A protein surface crowded with charges of both signs poses a chemical problem: a binder must pair with the polar groups it strips of water while covering the few greasy patches between them. The site considered here, on a bacterial ferritin-like domain-containing protein, was such a surface, built from helices and a neighboring loop. The binder was a nanobody, numbered sequentially along its chain rather than by an antibody scheme. All structures and binding effects below were computed, and none was measured.

Target: MPANSLNDLFRHGLGDIYDAEQQILAVLDQMETETADETIRNRVRKHRDETEQQIQNLERCFELLSAQAPRVQCAAIRGLRDEKRAFQQENPSEQALEVFNLDAANKTEHYEIASYRGLIDQARALGQDDIRRLLEQNLRQEEEMSRWIEEHQPQVLERMQGGTRPRR

Starting nanobody: EVQLVESGGGLVQPGGSLRLSCAASGFTFTFYRMAWFRQAPGKEREFVAESGYKRKAVYGASVVGRFTMSRDDSKNTVYLQMNSLRAEDTAVYYCAARDLFSGYDEYDYWGQGTLVTVSS

Here is the predicted structure of the unmutated complex.
Amino acid sequence: MPANSLNDLFRHGLGDIYDAEQQILAVLDQMETETADETIRNRVRKHRDETEQQIQNLERCFELLSAQAPRVQCAAIRGLRDEKRAFQQENPSEQALEVFNLDAANKTEHYEIASYRGLIDQARALGQDDIRRLLEQNLRQEEEMSRWIEEHQPQVLERMQGGTRPRR
Amino acid sequence: EVQLVESGGGLVQPGGSLRLSCAASGFTFTFYRMAWFRQAPGKEREFVAESGYKRKAVYGASVVGRFTMSRDDSKNTVYLQMNSLRAEDTAVYYCAARDLFSGYDEYDYWGQGTLVTVSS
Repeated sequence: MPANSLNDLFRHGLGDIYDAEQQILAVLDQMETETADETIRNRVRKHRDETEQQIQNLERCFELLSAQAPRVQCAAIRGLRDEKRAFQQENPSEQALEVFNLDAANKTEHYEIASYRGLIDQARALGQDDIRRLLEQNLRQEEEMSRWIEEHQPQVLERMQGGTRPRR
Repeated sequence: EVQLVESGGGLVQPGGSLRLSCAASGFTFTFYRMAWFRQAPGKEREFVAESGYKRKAVYGASVVGRFTMSRDDSKNTVYLQMNSLRAEDTAVYYCAARDLFSGYDEYDYWGQGTLVTVSS
């Protein structure tokens, strides 16, 4: 059914990000097992737990709407997963995969940040204050993860380029 | 060599209960959404319930409030608890699986089905 009201659009968007978070949870589980760097692996594990909580927050949003999640598939996250699969088929080194995964994770975070900001605006316009607060909790976690990635990316790039500690 | 094996079907009286099981093997269970469908004679296949890793089940309108789907990831198994059964629930019940990244009408794997008959 086409979305003809703001409420219909909002419910569709909640379903979309809900599906996205489930896809992301599965990707984070895989990334944790693929990541050799302990610092990155630990942050991935923390974010995996955050994503599980975000799924629960979204389920609470549907409860507040007295609705079930619509059966919607998020095409954007599928696209990001497809890019990773194509890269892995090239048999990259552990270091290359680590750089690729961290960069892909940040792209994913920016998609989620944009999605949550849009939904928060819609929730505000609809007067859905309890839902807005839950979405704001999710948004803060995504912003923190993106900031962490961006702060740690230079070190990972240096490791791949140098491979060891500096020599002079 | 994916297998979905349903069990628990049978004859039950109206108002009764029945629990279906579906054991899955041959794929990474957490990457799949599991679903129950049913098909009554002369009718189109009907969505009953779907559940994914770490998310609540969703239900078809005809069964919400009466049926409960659960998922045990440690046993690669899903269950359908059917309460307050009615004659209209008589059907072959199918377990199905779809990849998390596939569209919601694109189930990769199907079981053989288990018959549930609700009759006095």

Every swap was made in the nanobody, and each trial was compared with the working design, the best one so far.

Trial 1 was E50→L/Y53→P, both in CDR2. E50 had formed a salt bridge with target R71, while Y53 lay against target L25 and hydrogen-bonded to Q22 and R48. The modelled interface deteriorated sharply. No reliable binding arrangement emerged, so neither new residue could be assigned contacts or individual blame.

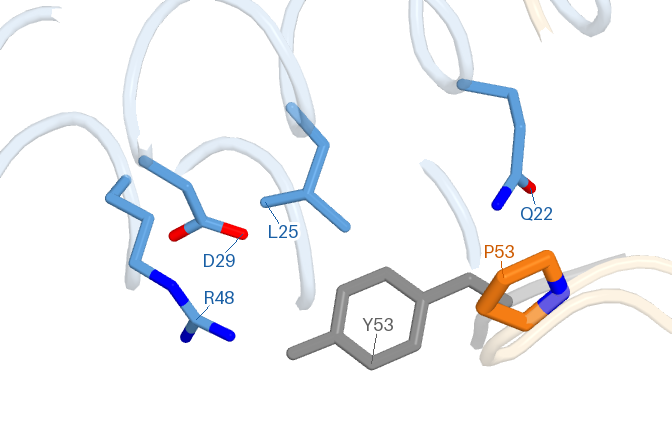
Y53→P near target Q22, L25, D29 and R48, with the old side chain gray, the new one orange and target residues blue. Only one of the repeated predictions is pictured each time, with dashes for its possible hydrogen bonds; the text counts only contacts that most of the models share.

Trial 2 tested R55→H/S102→G. R55 had rested on target Y18 and Q22 and paired with D19; S102, in CDR3, only grazed target Q73 and R78. Predicted affinity was essentially unchanged, and the starting design stayed. Histidine gave up the salt bridge but reached target I55, and the glycine backbone bonded to target Q73, so gains may have offset the loss.

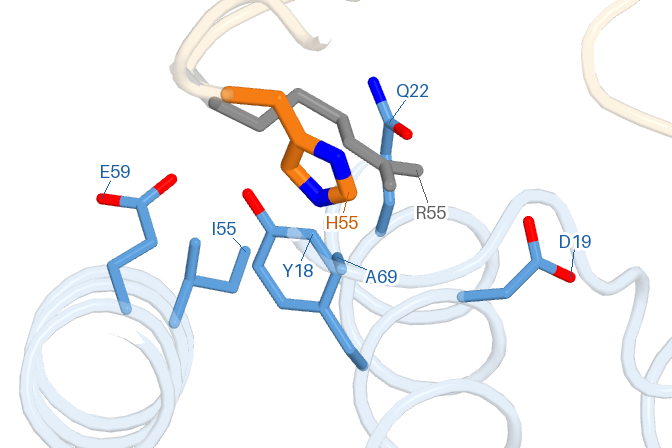
R55→H among target Y18, D19, Q22 and I55.

Trial 3 made one swap in CDR1, F31→N, where the phenylalanine had leaned on target A26. Predicted affinity increased, and this became the working design. Asparagine found no lasting partner, but binder F101 now covered target A26, and binder R55 engaged target E52 and I55. Removing the ring perhaps let the loops settle differently, although some polar contacts, including binder E50's salt bridge, lapsed.

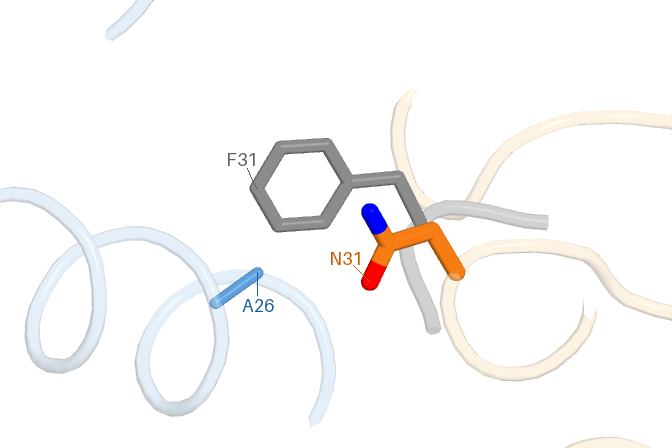
F31→N beside target A26.

In trial 4, D99→Q/G103→S altered two CDR3 residues: D99 had no stable target contact, and G103 brushed target Q73 and R78. Predicted affinity was much lower. Q99 remained unengaged and the S103 backbone bonded to target Q73, but binder F101 lost its hold on target R78. Either swap may have distorted the loop, since glycine permits unusual backbone angles and aspartate often braces turns.

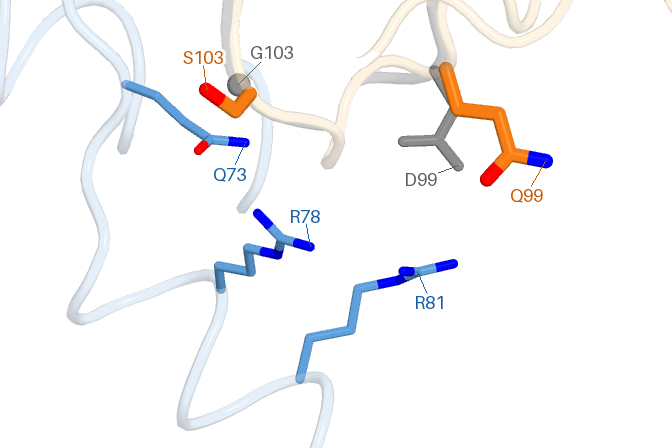
D99→Q/G103→S near target Q73, R78 and R81.

Trial 5 brought K56→I/Y59→W to CDR2. K56 had paired with target E63, and the Y59 backbone had bonded to target Q68. The combination was predicted to be severely damaging. Isoleucine made no persistent contact, and tryptophan lay against target Q68 without the hydrogen bond. Leaving the target's glutamate without its partner was a plausible cost.

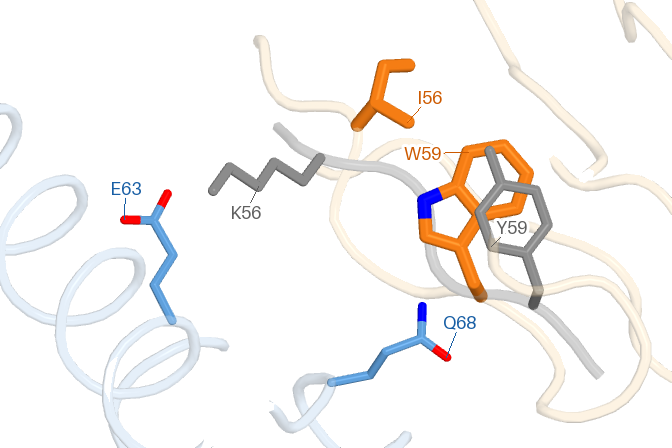
K56→I/Y59→W with target E63 and Q68.

Trial 6 examined R55→N alone. By now the arginine lay across target Q22 and I55 and formed salt bridges with E52 and E59. The modelled interface deteriorated. Asparagine touched target Y18 and bonded to Q22, but lost both bridges and the contact with target I55. Since histidine had reached that isoleucine without a full charge, the missing nonpolar contact may have mattered.

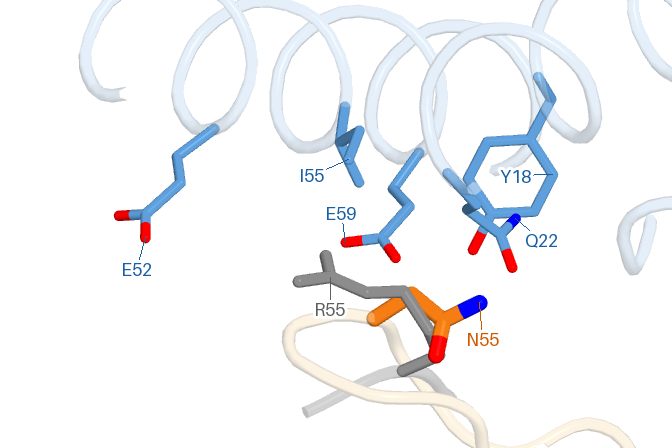
R55→N among target Y18, Q22, E52, I55 and E59.

Trial 7, R33→Y/K56→R, changed the binder's salt-bridge partners for target D19 and E63, respectively. Predicted affinity decreased steeply. R56 preserved the bridge to target E63, whereas Y33 offered only a hydrogen bond to target Q22. The abandoned aspartate was the likelier cause, though the swaps were not separated.

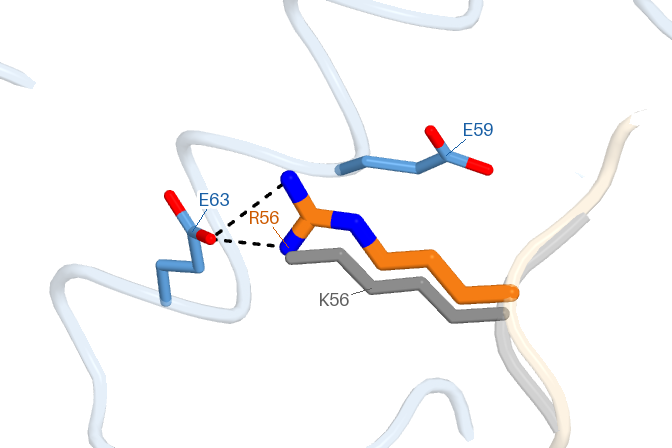
K56→R beside target E59 and E63.

Trial 8 reversed a CDR3 charge with E106→R; the glutamate had been paired with target R78. Predicted affinity was far lower. The new arginine held no target contact, and binder F101 slipped off target A26. Most likely, attraction to this basic patch had turned into repulsion.

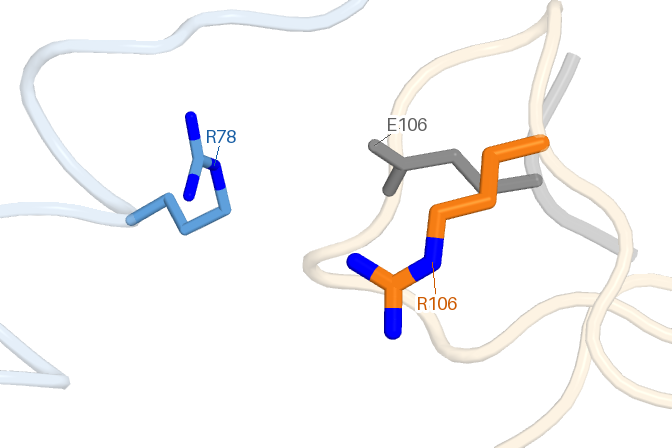
E106→R near target R78.

Trial 9 combined T30→R/Y104→P. T30, in CDR1, had no regular partner, while Y104, in CDR3, pressed against target R71 and bonded to it through the backbone. The modelled interface improved, and both swaps were carried forward. Proline kept both interactions, binder E50 regained its bridge to target R71, and R30 sat near the like-charged target R48. Proline may have stiffened the loop in a useful shape, but its share of the gain was unknown.

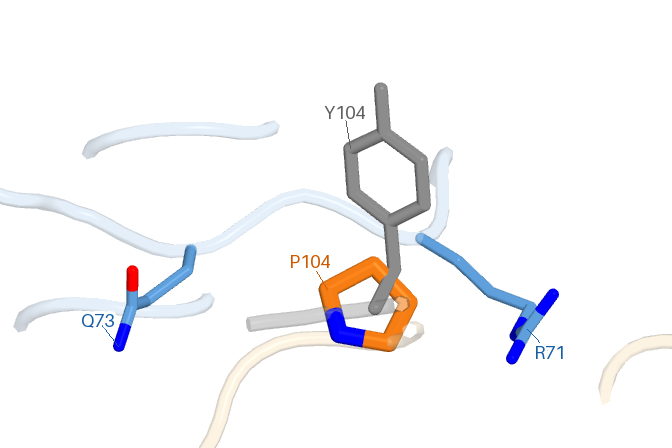
Y104→P beside target R71 and Q73.

Trial 10 was R30→S/F101→L. R30 had been close to target R48, and F101 had spread over target Q23, A26, V27 and R81. Predicted affinity decreased. Serine was left without a partner, and leucine kept most of the ring's contacts but missed target V27, suggesting that it covered the patch less fully.

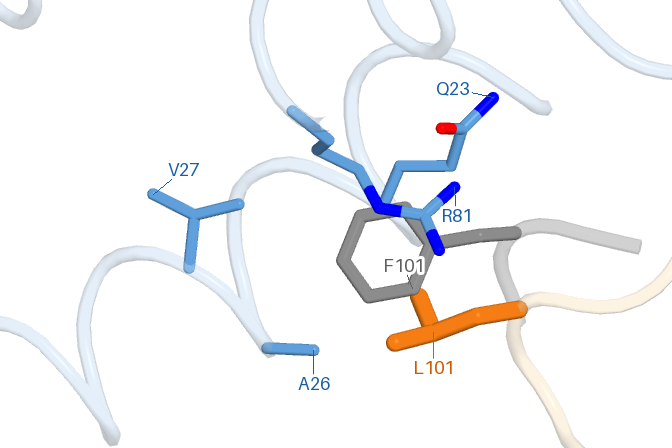
F101→L against target Q23, A26, V27 and R81.

Trial 11 introduced R55→I/L100→V. R55 had contacted target Q22 and I55 and bridged to E52 and E59; L100, in CDR3, merely skimmed target D19, Q22, Q23 and A26. The pair was predicted to be advantageous and entered the working design. Both new side chains rested on target Q22, the new isoleucine also met target I55, and binder K54 took up the bridge to target E52. Compact branched residues may have fitted more snugly while the neighboring lysine supplied the charge.

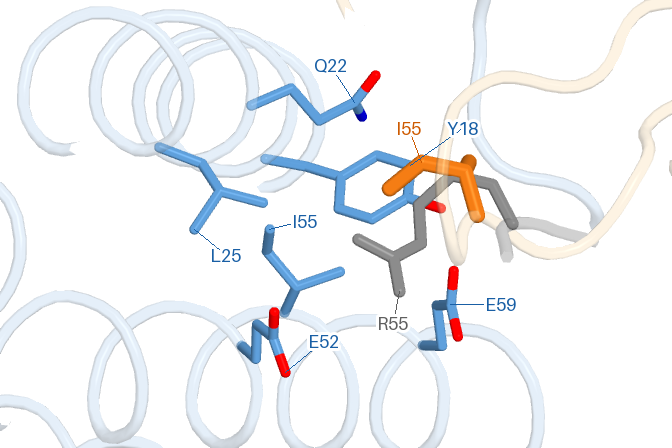
R55→I among target Q22, E52, I55 and E59.

In trial 12, the swaps were F101→M/P104→T. F101 had covered its patch and made backbone bonds to target Q73 and R78, while P104 held target R71 and V72. Predicted affinity fell a long way. Methionine retained only target A26 and R81, threonine let go of the target's R71 and V72, and binder E106 lost its salt bridge. CDR3 appeared to have loosened at several points.

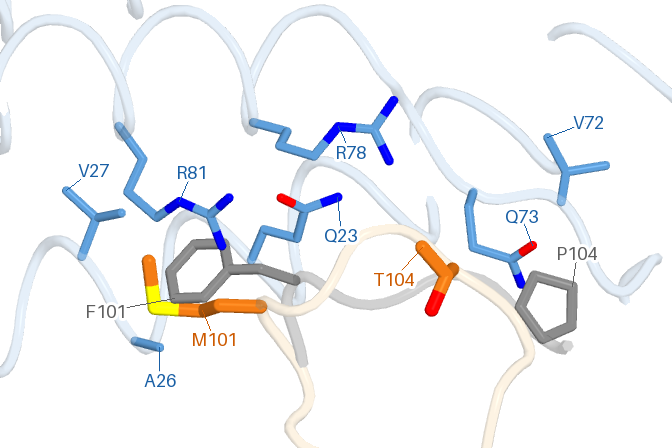
F101→M/P104→T near target A26, V72, R78 and R81.

Trial 13 tried I55→H/F101→D. The binder's isoleucine had sat on target Q22 and I55, and F101 on the patch around target A26 and V27. Predicted affinity was lower. Histidine kept the isoleucine's contacts, though binder K54 lost its bridge. Aspartate paired with target R81 and R85 but left A26 and V27, so the new salt bridges apparently did not repay the losses.

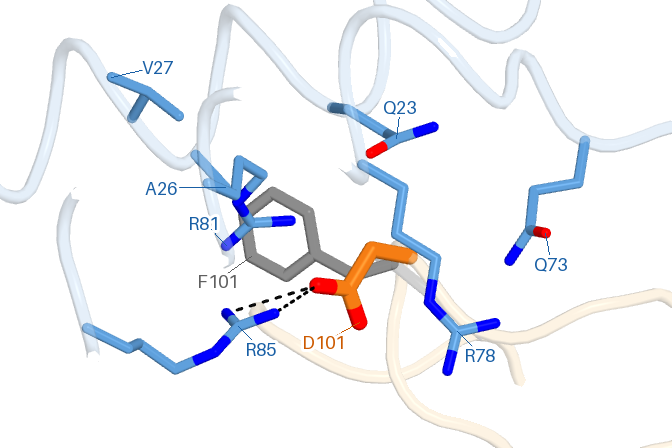
F101→D near target A26, V27, R81 and R85.

Trial 14 paired Y53→P/S102→D. Y53 now only fringed target L25, R48 and E52, as S102 did target Q73 and R78. The swaps were predicted to be tolerated, with no clear gain, and were not retained. Proline stayed clear of the target, while binder D102 and D99 bridged to target R78 and R81, respectively. This cast suspicion on E50→L in trial 1, although the surrounding design had since changed.

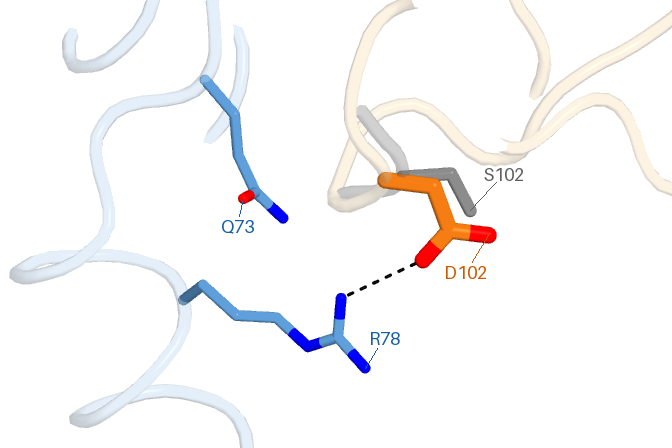
S102→D beside target Q73 and R78.

Trial 15 tested R33→N/P104→Y. R33 had bridged to target D19 and bonded to Q22, and P104 had gripped target R71 and V72. The modelled interface deteriorated. Asparagine scarcely reached target Q22, while tyrosine lay along target R71, V72 and Q73 without the backbone bond. Either lost polar link could have been responsible.

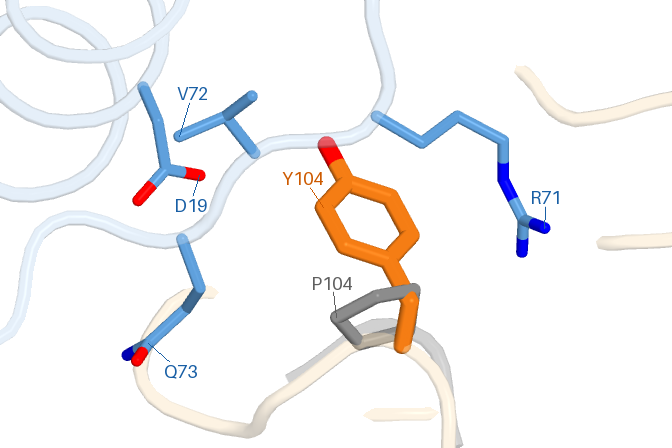
P104→Y near target R71, V72 and Q73.

Trial 16, R33→N/F101→M, changed the residues serving target D19 and Q22 and the patch around target A26. The pair was predicted to be damaging. Asparagine had no enduring contact; methionine reached target A26, V27 and R81 but lost Q23 and the backbone bond to R78. A short neutral residue and a flexible chain were probably poor substitutes for a long cation and a flat ring.

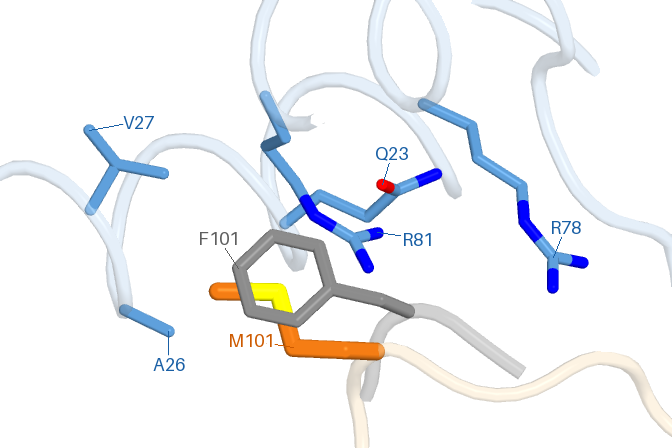
F101→M among target Q23, A26, V27, R78 and R81.

The best design overall came from trial 11 and carried T30→R/F31→N/R55→I/L100→V/Y104→P. Its predicted affinity was much higher than the start's, and its interface was modelled with confidence. In that model, binder R30 also bridged to target D29.

Final nanobody: EVQLVESGGGLVQPGGSLRLSCAASGFTFRNYRMAWFRQAPGKEREFVAESGYKIKAVYGASVVGRFTMSRDDSKNTVYLQMNSLRAEDTAVYYCAARDVFSGPDEYDYWGQGTLVTVSS

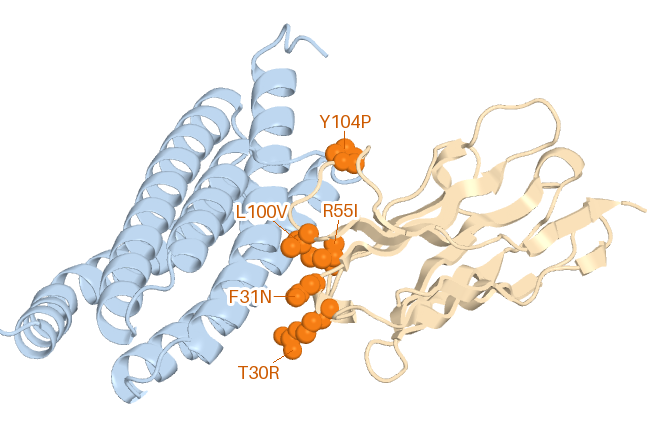
The final complex, with the target pale blue, the binder pale orange and side chains differing from the start as orange spheres.

The predictions favored matched charges around compact packing: binder R33 opposite target D19, K54 opposite E52, K56 opposite E63, E50 opposite R71 and E106 opposite R78. Between these, they favored an aromatic ring at binder 101 over target A26 and V27, branched nonpolar residues at binder 55 and 100 against target Q22, and proline at binder 104 beside target R71. Most of these preferences were inferred from contacts and paired swaps. Single swaps argued against phenylalanine at binder 31, asparagine at 55 and a positive charge at 106. More tentatively, the predictions advised against neutralizing binder 33 or 56, disturbing D99 and G103 together, or trading the ring at 101 for extra salt bridges.